# Reading a nanobody interface, mutation by mutation

A tyrosine, with a broad ring for packing and a hydroxyl for hydrogen bonding, marks this site on bacterial 7,8-dihydroneopterin aldolase, a folate-pathway enzyme. Our binder is a nanobody. Every structure and binding effect described here is a computational prediction rather than a laboratory measurement.

Target: MGVIEIEGMHFYAYHGHFEAERLVGNEFSIDVVLETDCAAASVSDDLSDALNYQVVYDIIKKEMQVKSCLLEHVARRILHALSAEFPSIQKAKIKVSKLNPPMGGEIEKVSVTLSL

Starting nanobody: QVQLQESGGGLVQAGGSLRLSCAAAGRLDDNNPVGWFRQAPGKEREFVGTMILSSGRTYYADSVKGRFIISRDNAKNTVYLQMNSLKPEDTAVYYCAAPLVSGPYEPPYVYWGQGTQVTVSS

Modelled complex:
Amino acid sequence: MGVIEIEGMHFYAYHGHFEAERLVGNEFSIDVVLETDCAAASVSDDLSDALNYQVVYDIIKKEMQVKSCLLEHVARRILHALSAEFPSIQKAKIKVSKLNPPMGGEIEKVSVTLSL
Amino acid sequence: QVQLQESGGGLVQAGGSLRLSCAAAGRLDDNNPVGWFRQAPGKEREFVGTMILSSGRTYYADSVKGRFIISRDNAKNTVYLQMNSLKPEDTAVYYCAAPLVSGPYEPPYVYWGQGTQVTVSS
């Protein structure tokens, strides 16, 4: 079993409860950690034997284009989409961060972490 | 409090270029995005592009990617939209906007300027 991490994927999106966020948008950062069987790819050096992390990125990009009010909902949609595309995933963890949220203070980010 | 003023619009032939300015009267919070939007007659306002002031990272709508460039002059408190290879479908009123938080118990507010007209003739 291996662990694949894709960290610091940045997106501009319109998730949020406040109308200003839904109009102007925010920057988001996504980190994923996927436990999967990479034994065949580690031996063969063959891309067809490995989880294709470009496809992982493309799925995340697509889900980030669909507005949600809650970060938890975004995180759940992404985990569901990844699990459906890659049945070989044994465990998955995602962190969805809204950067520089409009909360009136100096807050670098607000994050939600979910696991399957 | 931040106030935003757009300028630099005008009439230009297809294939031409224009540079729009978004001047801020007041200190922009470097953590806030400064976005460009446009609205053509009879259409809803649409996103054009944005810059995250603290990182300089930019994001663009697919329709303008590769043709429009957002930049900033910190000394002048100004964000620019350089529009190249203009097409008639780029004709619109262009606005800049940033979110503001006016108080701890109030939702964030978006300040919009009056806009600047860009007309691209064929």

Numbering is sequential along each chain, not an antibody scheme. The target's tyrosine, Tyr12, lies in a strand, as do His10 and Glu27. Its Ala20, Leu23 and Val24 are helical, while Phe18 and the stretch from Asn100 to Glu106 lie in loops. Each variant modifies the working design, the best so far.

## 1. CDR1 and CDR3

The Pro33Ile and Leu100Val variant is predicted to be a stronger binder than the starting design. In CDR1, Ile33 keeps proline's contact with target Tyr12 and also reaches target Asn26, plausibly through its longer, branched side chain. Position 100 in CDR3 makes no lasting contact either way, though its effect cannot be separated. Both mutations enter the working design.

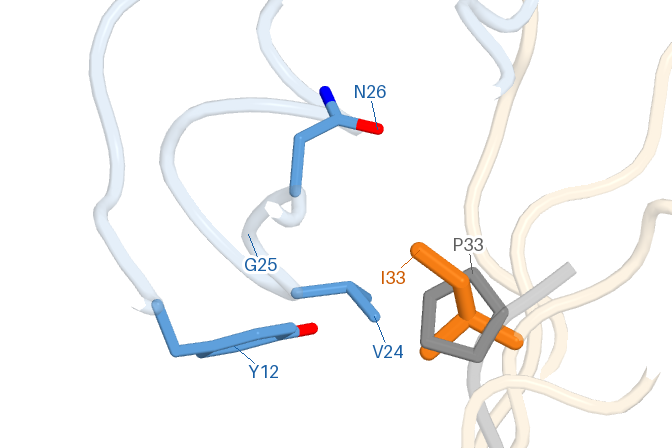
Pro33Ile near target Tyr12 and Asn26, with the old side chain gray, the new one orange and target residues blue. The close-ups each come from a single predicted structure, whose polar contacts are dashed; the discussion ignores those that don't recur across predictions.

## 2. CDR2

Arg57Tyr with Tyr59Phe is expected to give a far worse binder. Arg57 forms a salt bridge with target Glu27, and Tyr59 hydrogen-bonds to it. Removing both the charge and that hydroxyl may explain why the variant cannot be placed reliably. The working design stays.

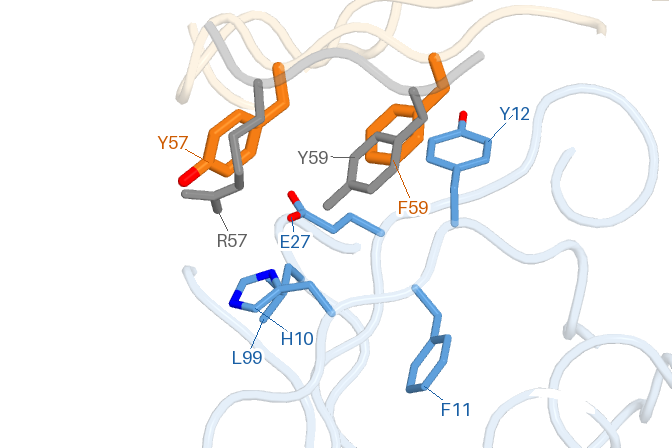
Tyr59Phe and Arg57Tyr near target His10, Tyr12 and Glu27.

## 3. CDR3

According to the prediction, Pro99Leu makes the nanobody better at holding the target. Proline only grazes target Val24, whereas leucine rests against both Ala20 and Val24, suggesting that this nonpolar helix surface rewards a longer aliphatic side chain. Leu99 is carried forward.

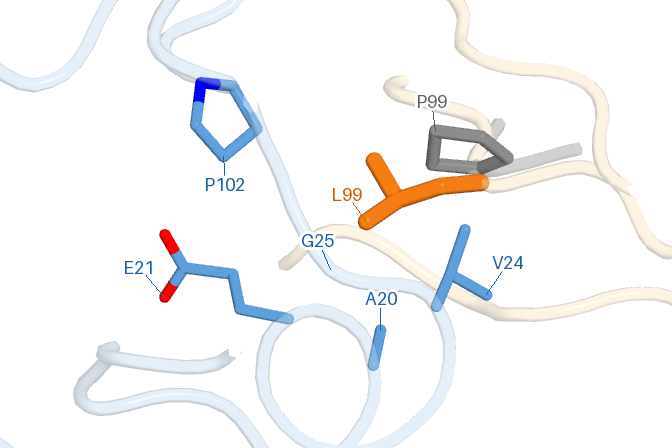
Pro99Leu beside target Ala20 and Val24.

## 4. CDR2 and CDR3

Combining Ile52Val, Ser54Arg, Arg57Asn and Tyr105His is predicted to improve binding. Arg54 keeps serine's hydrogen bond to target Asn100 and adds a salt bridge to target Glu106. Asn57 replaces the salt bridge to target Glu27 with a hydrogen bond, and binder Ser55 gains one there too. Val52 touches Glu27 but no longer Asn100, while position 105 in CDR3 stays out of steady contact. Better-matched polar partners may explain the gain, and all four mutations are kept.

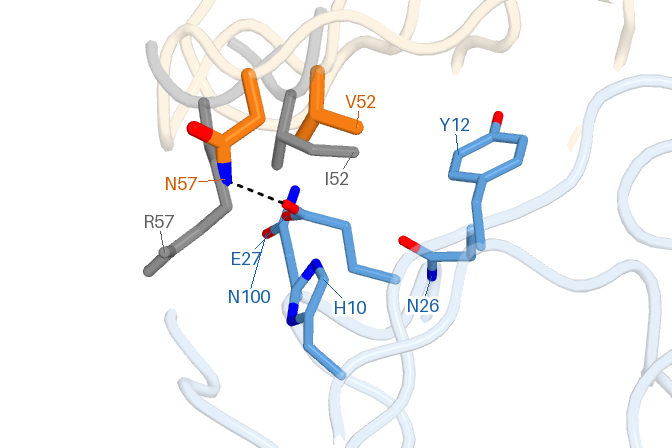
Ile52Val and Arg57Asn near target Glu27 and Asn100.

## 5. All three CDRs

The Asp30Glu, Ile33Pro, Arg54Tyr and Pro104Ile variant is predicted to lose much of its affinity. Uncharged Tyr54 gives up the bonds to target Asn100 and Glu106, a plausible cause. Pro33 trades target Asn26 for Tyr12, while positions 30 and 104 remain peripheral. The variant is dropped.

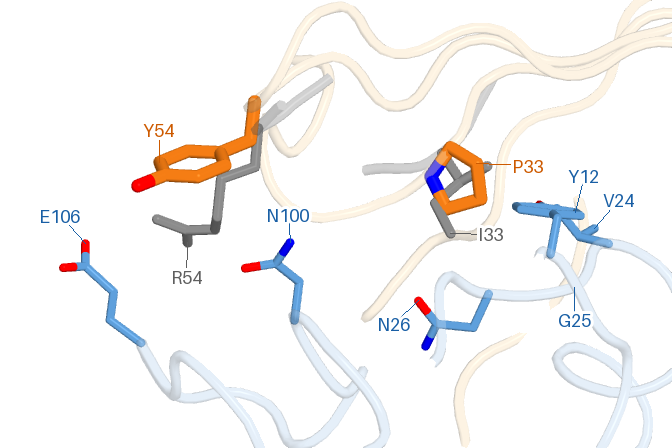
Ile33Pro and Arg54Tyr with target Tyr12, Asn26, Asn100 and Glu106.

## 6. CDR1 and CDR3

Predicted binding after Asn31Tyr, Gly103Phe, Pro107Lys and Pro108Ser is far worse than that of the working design, which stays. No dependable pose emerges. Both prolines lie against target Phe18, so polar replacements may spoil that packing and loosen CDR3. The new rings at previously marginal positions 31 and 103 could also interfere.

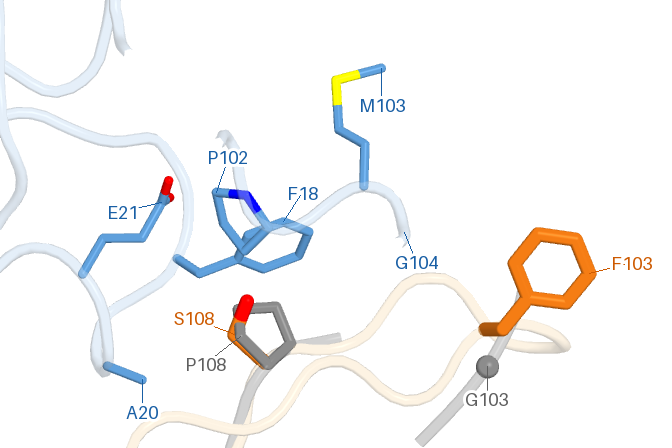
Pro108Ser and Gly103Phe near target Phe18, Ala20 and Gly104.

## 7. CDR2 and CDR3

The Tyr59Glu, Val101Ile, Pro107Asp and Pro108Leu variant is a much weaker binder in the model and is discarded. Its placement is uncertain. Glu59 would bring a negative charge toward target Glu27, and the other mutations alter the nonpolar contacts with target Phe18 and Pro102.

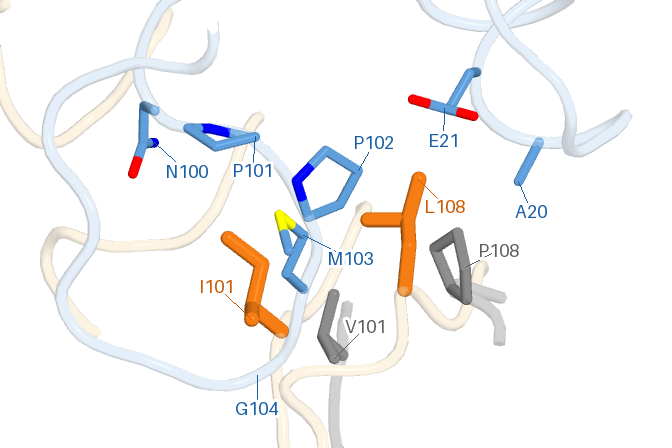
Pro108Leu and Val101Ile, overlaid on the earlier pose, near target Ala20 and Pro102.

## 8. CDR2 and CDR3

Val52Ile with Val110Asn is expected to yield a far poorer binder. Asn110 hydrogen-bonds to the backbone of target Ala20 but loses valine's packing against target Leu23 and Val24, apparently a bad trade on a greasy surface. Ile52 regains target Asn100, while binder Ser55 loses its bond to target Glu27. Neither mutation is kept.

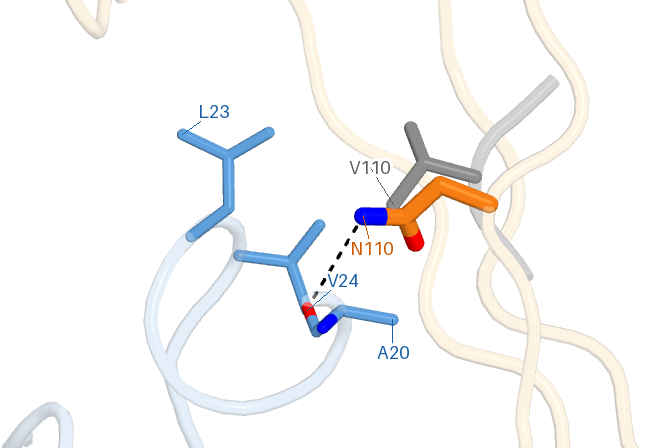
Val110Asn beside target Ala20, Leu23 and Val24.

## 9. CDR2 and CDR3

According to the prediction, Ser55Gly, Ser102Leu, Tyr109Glu and Val110Leu leave the nanobody about as good at holding the target. Leu110 preserves nonpolar contact with target Ala20 and Leu23, and positions 102 and 109 remain peripheral. Gly55 gives up the hydrogen bond to target Glu27, so that bond may be dispensable. The working design is unchanged.

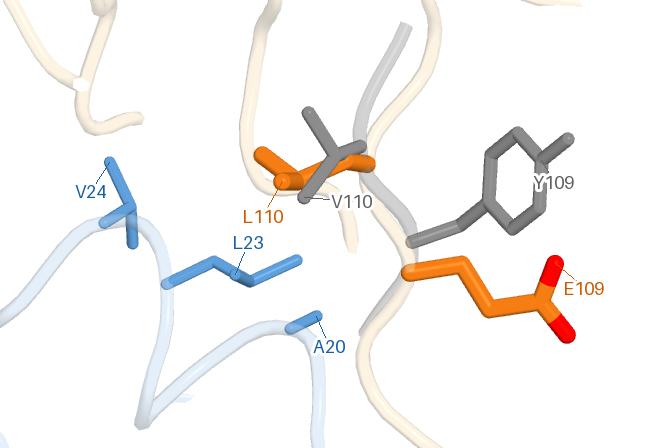
Val110Leu and Tyr109Glu near target Ala20, Leu23 and Val24.

## 10. CDR2 and CDR3

Together, Tyr59Phe, Val101Ala, Gly103Lys and Tyr109Phe severely impair modelled binding. Phe59 still lies against target Tyr12 and Glu27 but cannot hydrogen-bond to His10 or Glu27. Ala101 retains target Pro102, and positions 103 and 109 still only brush the target. The missing hydroxyl is thus the leading suspect. We set the variant aside.

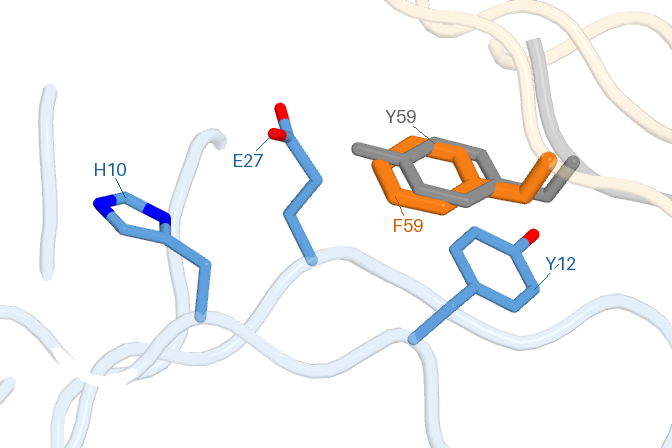
Tyr59Phe with target His10, Tyr12 and Glu27.

## 11. CDR2 and CDR3

The Asn57Tyr, Tyr59Arg, Pro107Ala and Pro108Val variant suffers a large predicted loss of affinity and is not kept. No convincing complex is modelled. It replaces two hydrogen-bond partners of target Glu27 and both prolines on target Phe18, so the cause cannot be localized.

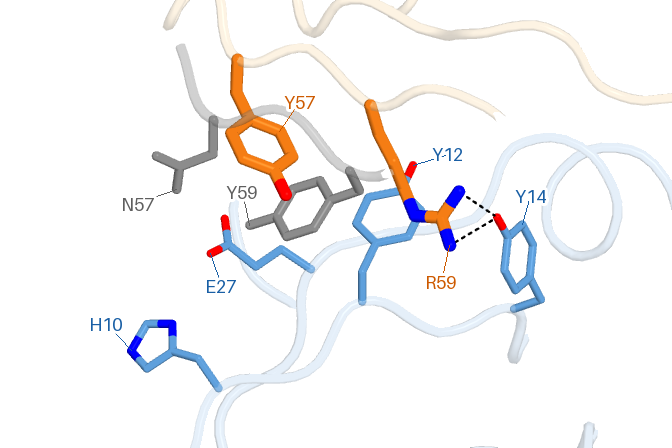
Tyr59Arg and Asn57Tyr near target His10, Tyr12 and Glu27.

## 12. CDR2

Computed binding after Tyr59Leu alone is far below that of the working design. Leucine touches target Tyr12 and Tyr14 but loses tyrosine's packing and hydrogen bonds with His10 and Glu27. Nonpolar contact alone appears insufficient here, so Tyr59 stays.

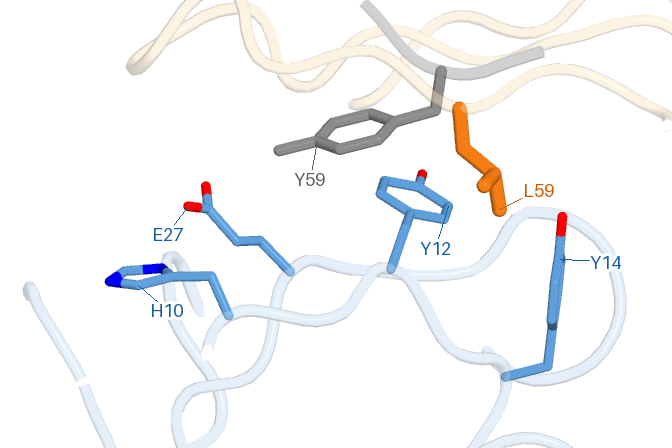
Tyr59Leu among target His10, Tyr12, Tyr14 and Glu27.

## 13. CDR2 and CDR3

The Val52Ala, Arg54Ser, Ser55Gln and Gly103Ile variant is predicted to bind much more weakly and is dropped. Its pose is unresolved. Ser54 cannot form the salt bridge to target Glu106, but earlier working designs managed with serine. Shrinking position 52 and enlarging 55, both beside target Glu27, may contribute, as may bulk at 103.

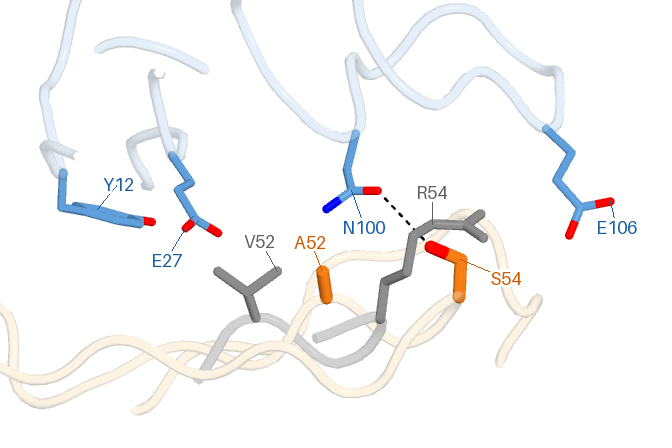
Arg54Ser and Val52Ala near target Glu27, Asn100 and Glu106.

## 14. CDR2 and CDR3

Thr50Met with Pro108Phe is computed to be a far worse binder, and we keep neither mutation. No trustworthy pose is found. Methionine lacks the hydroxyl that Thr50 uses to bond with target Tyr12, and phenylalanine may overfill proline's place among target Phe18, Ala20 and Pro102.

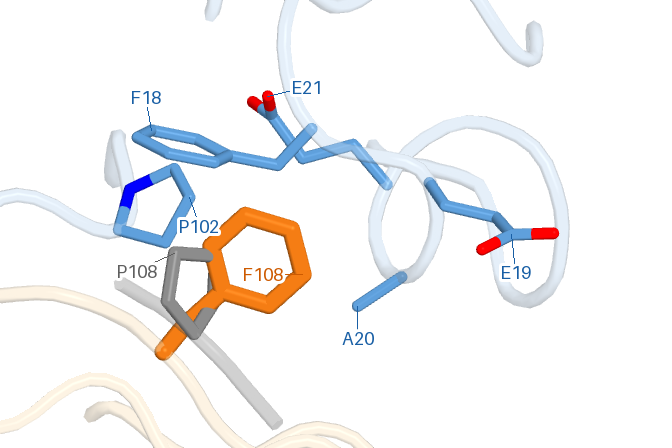
Pro108Phe, overlaid on the earlier pose, near target Phe18, Ala20 and Pro102.

## 15. CDR2 and CDR3

According to the prediction, Tyr59Leu, Leu99Phe, Val101Ser and Pro107Trp make the nanobody far worse at holding the target. Its position is unclear. Tyr59Leu is already costly alone, so we learn little about the added rings or the polar Ser101. The working design stands.

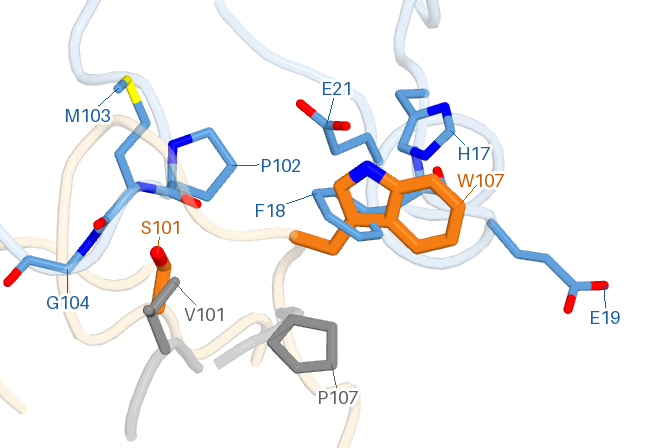
Pro107Trp and Val101Ser, overlaid on the earlier pose, near target Phe18 and Pro102.

## 16. CDR2 and CDR3

Ser55Trp with Leu99Phe is predicted to weaken binding greatly, and the model offers no secure placement. Large rings replace a small serine beside target Glu27 and a flexible leucine on target Ala20 and Val24. Crowding at either site is plausible. Both mutations are discarded.

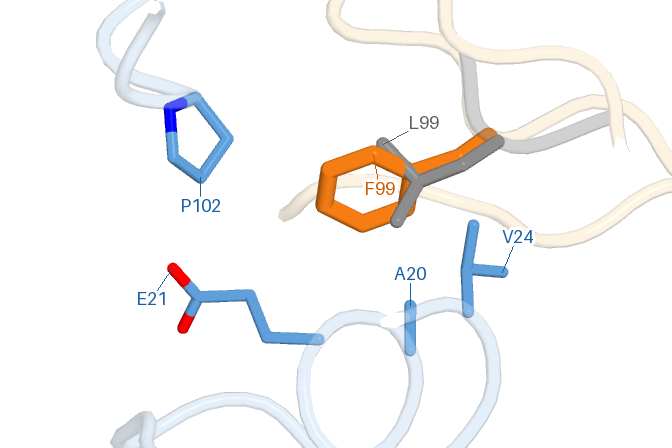
Leu99Phe beside target Ala20, Val24 and Pro102.

## 17. CDR2

The Arg54Gln and Ser55Met variant is expected to lose affinity sharply. Neutral Gln54 touches target Glu106 but forms neither the salt bridge nor the hydrogen bond to target Asn100. Met55 loses the bond to target Glu27. Binder Ile33 and Phe37 also lose contacts, suggesting a wider shift in fit. The variant is left behind.

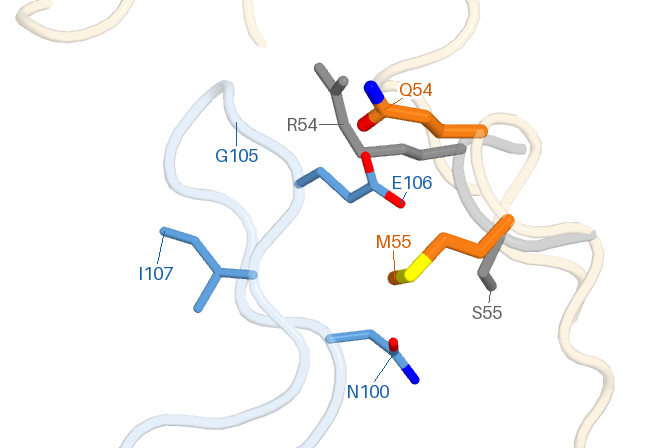
Arg54Gln and Ser55Met near target Asn100 and Glu106, with the old binder overlaid on the new pose.

## 18. CDR3

Predicted binding after Ser102Pro and Tyr109Val is better than that of the working design. Position 102 has no steady contact before or after, and 109 only skims target Ala20. Binder Leu99 gains target Pro102, while Thr50 and Pro108 lose some packing. These contacts do not explain the gain, though proline might stiffen the loop. Both mutations are kept.

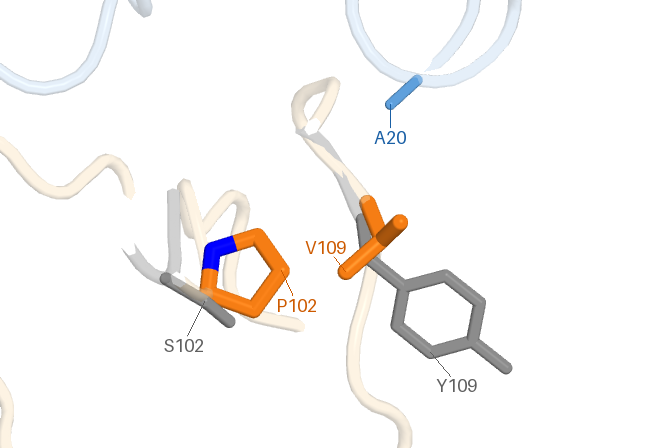
Tyr109Val and Ser102Pro with target Ala20.

## What this target favors

Variant 18 is the best design overall, predicted to bind far better than the start, with a confidently modelled interface.

Final nanobody: QVQLQESGGGLVQAGGSLRLSCAAAGRLDDNNIVGWFRQAPGKEREFVGTMVLRSGNTYYADSVKGRFIISRDNAKNTVYLQMNSLKPEDTAVYYCAALVVPGPHEPPVVYWGQGTQVTVSS

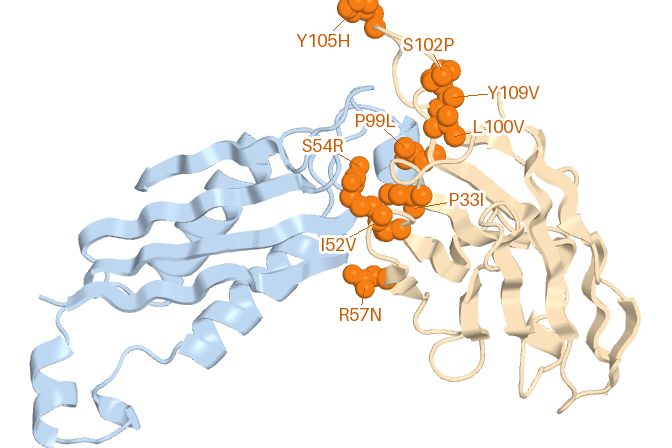
The final complex, with the target pale blue, the binder pale orange and side chains that differ from the start as orange spheres.

On the target's strands, the predictions favor hydrogen-bonding partners: binder Tyr59 for His10 and Glu27, Asn57 for Glu27, and Thr50 for Tyr12. They also favor a long, positive side chain, Arg54, reaching target Asn100 and Glu106.

Around the target's helix, they favor aliphatic side chains: Ile33, Leu99, and valine or leucine at 110, backed by framework Phe37 and Trp112. Binder Pro107 and Pro108 cover target Phe18.

The predictions argue against replacing Tyr59, neutralizing Arg54, enlarging position 55, making 110 polar or disturbing the proline pair. Only Tyr59 and Leu99 are supported by single mutations, so the remaining preferences are inferences from combined changes.